# Nanobody changes against a Mesorhizobium phosphopantetheinyl transferase

The target is a 4'-phosphopantetheinyl transferase superfamily protein from Mesorhizobium.

Target sequence: MPARDIEVSQSHSHDWSAVAVSAVGLIGIDIERWHPLANYRQLARHIMTDREVRMFEDIPRELSARKFLELWTRKEAVLKCVGHGLQQDPLTLHTGWDEQAVQFGGLHYYLHALPIRGELIGHVASHHPRKIIMRTLPSQFDVQLGQPDTT

Starting nanobody, numbered sequentially: DVQLVESGGGSVQAGGSLRLSCAASGRNTFFANAAWFRQAPGKEREFVVAISQIRESTSYADSVKGRFTISVDNAKDTVYLQMNSLKPEDTAVYYCAASQMRPSSRDDYAYWGLGTQVTVSS

Predicted starting complex, target first:
């Protein structure tokens, strides 16, 4: 049967790409390969909410680059799910590191950490509380929104 | 409330060099992503180069690799494009673009300058 209104989001980092698809609304994906990031404290002030900055200051220095990229991929995924607009300002979006549902612009967004190991970090965001189905191909992750998460 | 203003364009003979500047002004002049695009008369605007400050990475169109270099000076809120070994086919209006979130296409850049003309004669 032909698909209707399939939404797609893409992300690329080094040798890897990720494609997320949804038949039930907008979807956002972001992946990042871990790397040293000398200016993460200065960058934090431009992308983290005040609450996130305070939480970030408590993180041991040796973990800071990874935790920064974890938060960044969470914010990128949500803002990609928001879609095209005049301005997408991460300073007004609180995701934290642990929240599975966040609010932005009066709407709810649901986050999933991608179950990947090693130096890759990734998140998917959607408008619906759905489980994800991930397939791994050479240098690519295919992610789909799955069954509704009814509890 | 953010403006991008390009400068440094002009005329140069083939093989020459130019350095374009893109100054940001307004409330929040930090941008995680900056890029240069160009448009020749009668043609579509095309990608030239982009930089991500968070990924600490750059991406160049094949036609300019090795000749052009993008850089950012956050103390001056300015993005630069160093253009070397210029060719007549580099003749275009060059536009600066910026965004906070990682763009996947030119439509994802939130801020654009008005452009600066670069003319390269044979």

All structures and effects on binding here are a computer model's predictions, not measurements.

## CDR1 and its neighbours

The first design puts histidine in place of Phe30, a CDR1 residue resting against the target's helical Leu43 and His46. The change is predicted to reduce affinity. No reliable pose emerges, but a smaller, more polar ring plausibly covers the leucine less well.

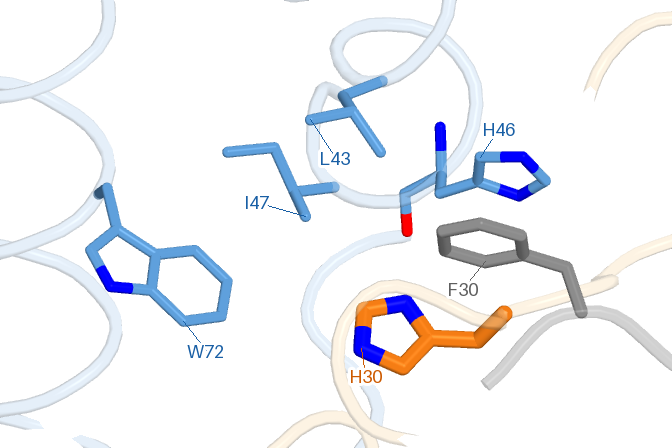
Histidine in place of Phe30 (old side chain gray, new orange), with the target's Leu43, His46, Ile47 and Trp72 in blue. Dashes in these pictures mark polar contacts in a single prediction; the discussion ignores those that don't recur across predictions.

Next comes proline in place of CDR1's Ala32, which grazes the target's Trp72. Predicted affinity declines from the incumbent, the best design so far. The binder's position becomes uncertain, perhaps because proline restricts the loop's backbone.

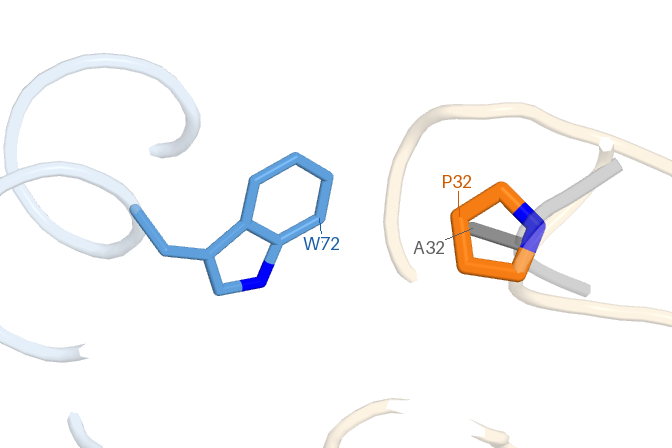
Proline in place of Ala32, beside target Trp72.

One design combines phenylalanine in place of Asn28, serine in place of Phe30 and tryptophan in place of Arg102. Asn28, in CDR1, brushes the target's His46 and Leu91. Arg102, in CDR3, hydrogen-bonds to the target's Ser11, His12 and Glu76 and forms a salt bridge with its Asp30. This variant shows poorer predicted binding. Its pose is unresolved, and losing the ring at position 30 is only one possible cause.

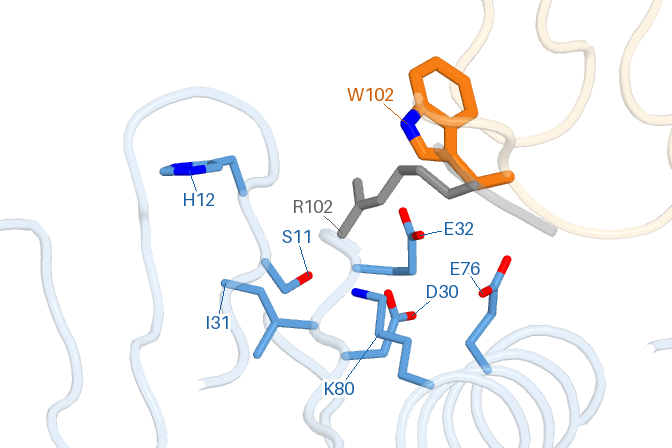
Tryptophan in place of Arg102, with target Ser11, His12, Asp30, Glu32, Glu76 and Lys80.

Another tries methionine in place of Phe30, asparagine in place of Ile54 and tyrosine in place of Asp108. Ile54, in CDR2, lies against the target's Phe68 and Trp72, while CDR3's Asp108 skims its His84. Carrying these, the binder is expected to bind worse than the incumbent. It has no dependable pose. A polar amide may suit those aromatic rings poorly, though the changes cannot be separated.

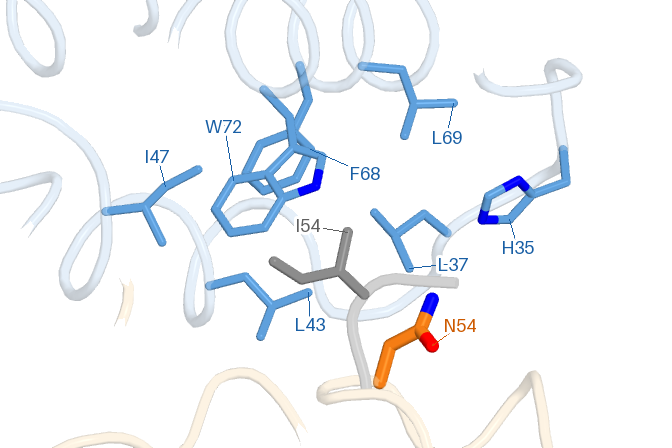
Asparagine in place of Ile54, overlaid on the earlier pose near target His35, Phe68 and Trp72.

Tyrosine in place of Asn28 comes with glutamine in place of Phe30, altering both CDR1 residues that touch the target's His46. Modelled binding deteriorates. The placement is again unclear, and glutamine may be too polar for the target's Leu43.

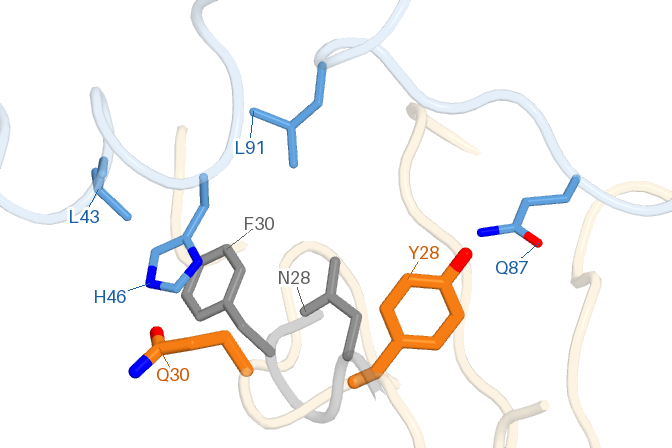
Tyrosine in place of Asn28 and glutamine in place of Phe30, overlaid on the earlier pose near target Leu43, His46 and Leu91.

## Charged contacts and the surrounding surface

Tyrosine in place of Arg102 alters the residue that pairs with the target's Asp30 but also sits near its positive Lys80. The prediction is affinity-neutral. Only the backbone hydrogen bond to the target's Glu76 survives, so relief from charge repulsion may offset the lost bonds.

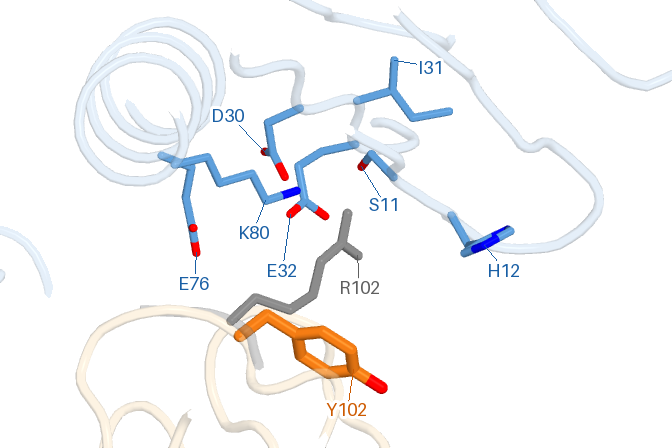
Tyrosine in place of Arg102, with target Asp30, Glu76 and Lys80.

Serine in place of Asp108 shortens a side chain that just reaches the target's His84. Computed affinity does not depart from the incumbent's. Serine makes no lasting contact, suggesting that the original touch matters little.

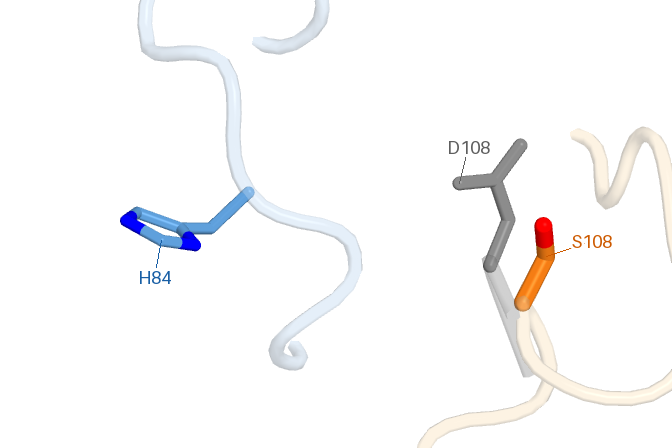
Serine in place of Asp108, near target His84.

Tyrosine in place of Phe30 adds a hydroxyl to the ring lying on the target's Leu43 and His46. The variant shows weaker predicted binding. No trustworthy pose is available to explain this, but the hydroxyl may be crowded or buried without a partner.

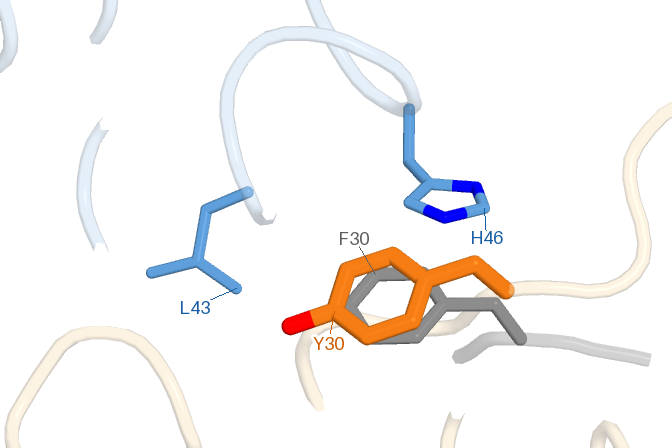
Tyrosine in place of Phe30, against target Leu43 and His46.

Tryptophan in place of Ala110 enlarges a CDR3 residue with no consistent target contact. With it, the binder is predicted to bind like the incumbent. The indole hydrogen-bonds to the target's His84 and spreads over its Leu86, Gln87 and Gln88. These contacts do not explain the lack of gain.

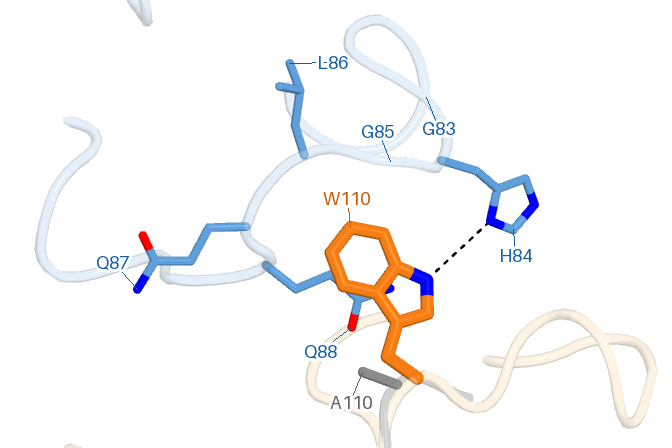
Tryptophan in place of Ala110, along target His84, Leu86, Gln87 and Gln88.

Methionine in place of Asn28 accompanies leucine in place of Gln100, a CDR3 residue leaning on the target's Pro90. Predicted binding falls below the incumbent's. The pose is uncertain; both changes remove polar amides, and either could be responsible.

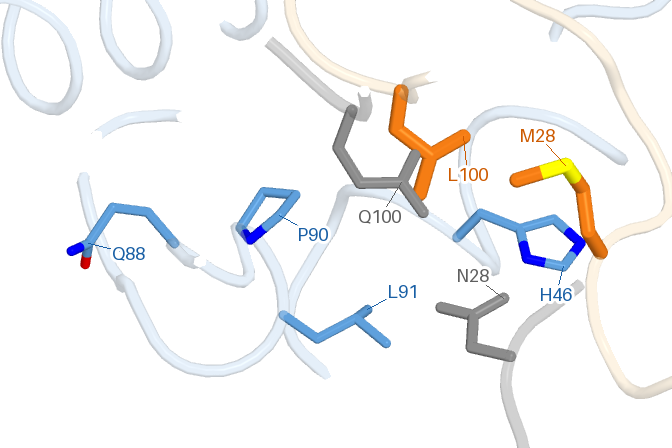
Methionine in place of Asn28 and leucine in place of Gln100, near target His46, Gln88, Pro90 and Leu91.

Asparagine in place of CDR2's Arg55 removes a salt bridge to Glu32, on a target strand. The change is computed to be neutral for affinity. Asparagine only brushes the target's His12, His14, Glu32 and His35. The bridge may be worth little once the cost of displacing water is paid.

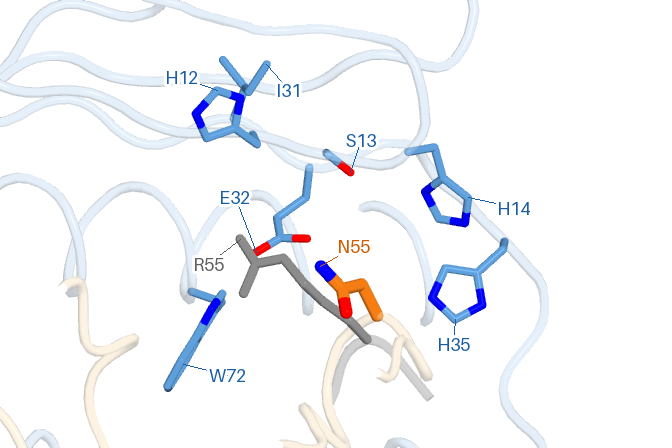
Asparagine in place of Arg55, among target His12, His14, Glu32 and His35.

## The CDR3 and CDR1 faces

Histidine in place of Gln100 sets a ring where glutamine meets the target's Pro90. Predicted affinity improves, and this design becomes the incumbent. His100 contacts the target's Asp89 as well as Pro90, while the binder's Ala110 and Tyr111 settle against the target's Leu86 and Gln87. A flat, polar ring probably seats CDR3 more snugly here.

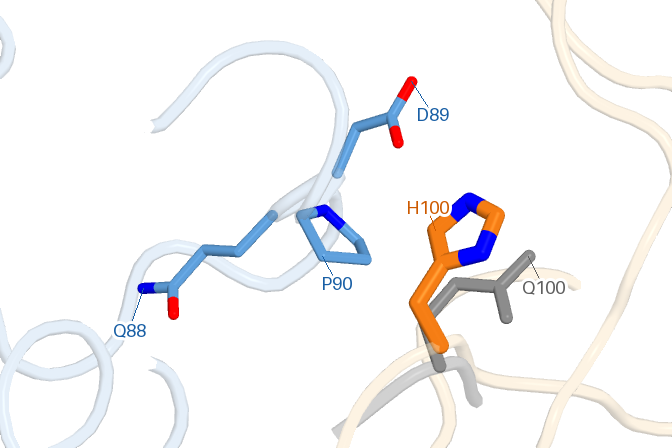
Histidine in place of Gln100, with target Gln88, Asp89 and Pro90.

The next design has arginine in place of Asn28, leucine in place of Phe30 and alanine in place of Met101. In the incumbent, Asn28 hydrogen-bonds to the target's Asp89, Phe30 also reaches its Ile47, and CDR3's Met101 lies on its Glu76 and Leu79. The variant shows far poorer predicted binding. No convincing pose remains, possibly because several supports are weakened together.

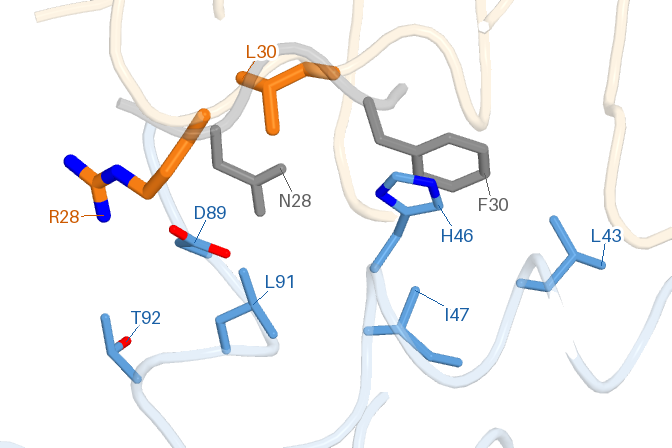
Arginine in place of Asn28 and leucine in place of Phe30, overlaid on the earlier pose near target Leu43, His46, Ile47 and Asp89.

Threonine in place of Arg102 is paired with aspartate in place of Ser104. Arg102 now bridges the target's Asp30 and Glu32, still close to Lys80, whereas Ser104 has no regular partner. Carrying both, the binder is expected to bind better, and it becomes the incumbent. Thr102 keeps the backbone bond to the target's Glu76 and adds further hydrogen bonding to it, while Asp104 forms a salt bridge with Lys80. Turning repulsion into attraction is a plausible reason, though neither change is tested alone.

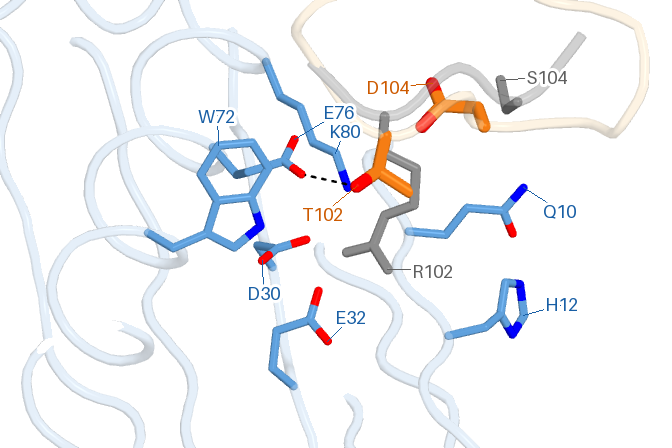
Threonine in place of Arg102 and aspartate in place of Ser104, with target Asp30, Glu32, Glu76 and Lys80.

Then come tryptophan in place of Phe30, alanine in place of Pro103 and threonine in place of Ala110. Phe30 touches the target's Leu43 and His46, Pro103 has no stable contact, and Ala110 meets the target's Leu86 and Gln87. Modelled binding improves, and all three changes are kept. Trp30 extends to the target's Ile47, Ala103 stays clear, and Thr110 merely grazes its Gln88. The binder's Glu56 and Met101 release the target's Leu37 and Pro90, respectively. Broader hydrophobic coverage by tryptophan could explain the gain, but so could a more flexible CDR3.

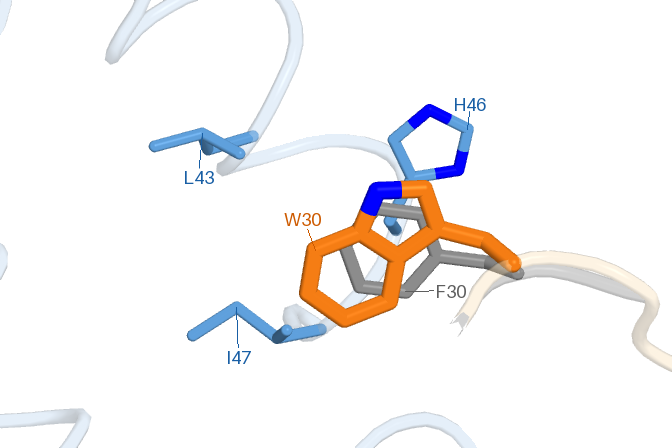
Tryptophan in place of Phe30, against target Leu43, His46 and Ile47.

## CDR2 and the adjoining CDR3

Tyrosine in place of Ile54 joins tryptophan in place of Asp104. Ile54 contacts the target's Phe68 and Trp72 and bonds through its backbone to His35; Asp104 now only skims the target's His12. The pair is predicted to lower affinity. Tyr54 hydrogen-bonds to the target's Glu32 and touches Leu37 and Trp72, but loses Phe68 and His35. Trp104 rests on the target's His12, and Trp30 slips off its Ile47. The added bulk may shift the binder out of its fit.

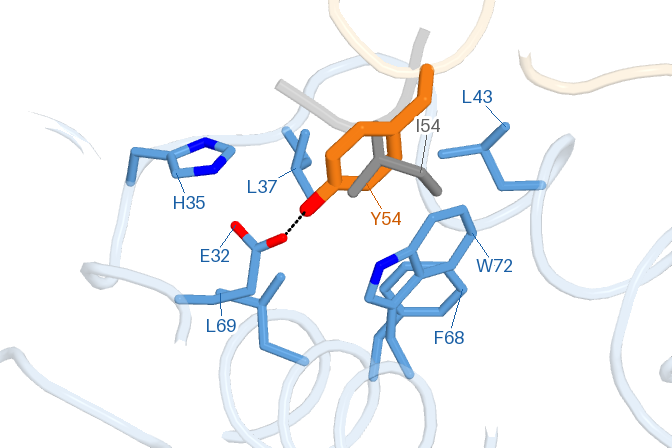
Tyrosine in place of Ile54, among target Glu32, His35, Leu37, Phe68 and Trp72.

Asparagine in place of Ser52 and threonine in place of Ser57, both at CDR2 positions without persistent contacts, come with leucine in place of Met101, which spans the target's Glu76, Leu79, Lys80 and Gln88. Computed affinity stays level with the incumbent's. Leu101 retains all but Lys80, suggesting that a similarly sized hydrophobic side chain can serve. The new CDR2 residues stay off the target, and the binder's Glu56 loses a hydrogen bond to the backbone of the target's Ala38.

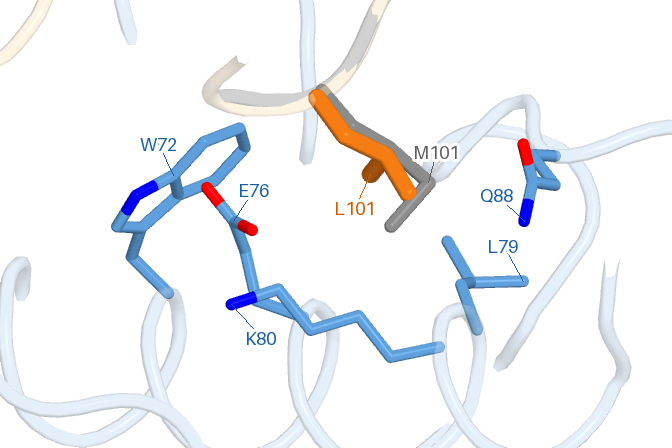
Leucine in place of Met101, with target Glu76, Leu79, Lys80 and Gln88.

Asparagine in place of Ser52 is also tried alone, at a position that does not engage the target. This variant shows essentially unchanged predicted binding. Asn52 finds no partner, and the binder's Glu56 trades its bond to the target's Ala38 for contact with Leu37, apparently an even exchange.

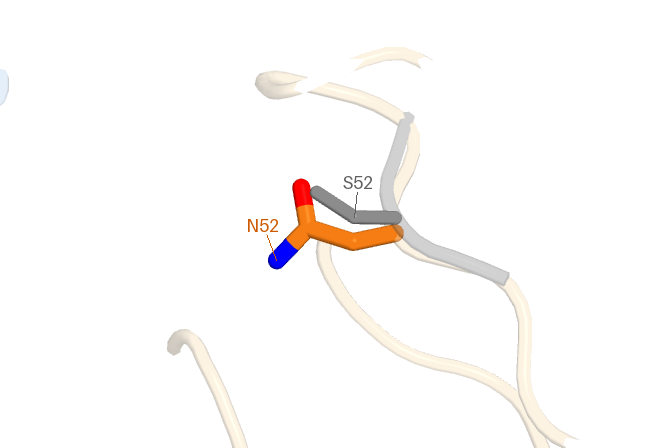
Asparagine in place of Ser52, with no target residue close enough to draw.

## What the target wants

The best design carries Trp30, His100, Thr102, Ala103, Asp104 and Thr110. It is predicted to bind far better than the starting nanobody, with moderate confidence in its interface.

Final sequence: DVQLVESGGGSVQAGGSLRLSCAASGRNTWFANAAWFRQAPGKEREFVVAISQIRESTSYADSVKGRFTISVDNAKDTVYLQMNSLKPEDTAVYYCAASHMTADSRDDYTYWGLGTQVTVSS

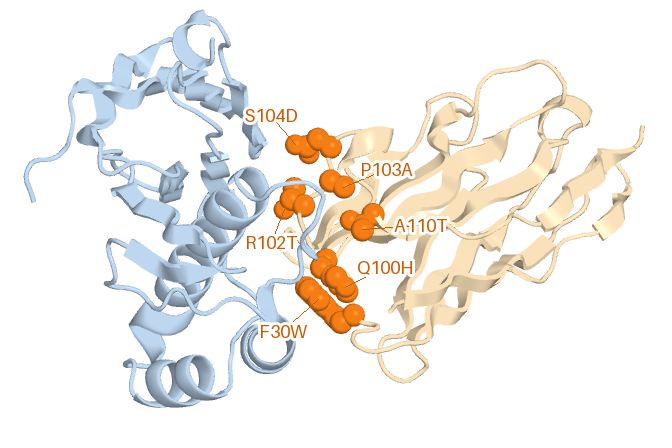
The final complex, with the target pale blue, the binder pale orange and the changed side chains as orange spheres.

The predictions favor a large, mostly nonpolar ring at binder position 30, covering the target's Leu43, His46 and Ile47, and a compact hydrophobic residue at 54, against Phe68 and Trp72. In CDR3 they favor histidine at 100 beside the target's Asp89 and Pro90, methionine or leucine at 101 over Leu79, and a backbone bond from 102 to Glu76. Threonine at 102 with aspartate at 104 suits the area around the target's Lys80, although that salt bridge does not persist.

Asn28, which bonds to the target's Asp89, is safest retained, though it is only ever changed alongside other residues. Binder positions 52, 55, 108 and 110 look more forgiving, and extra contacts alone need not help. The predictions argue against histidine or tyrosine at 30 and proline at 32, and less directly against nonaromatic residues at 30, polar or bulky ones at 54 and alanine at 101.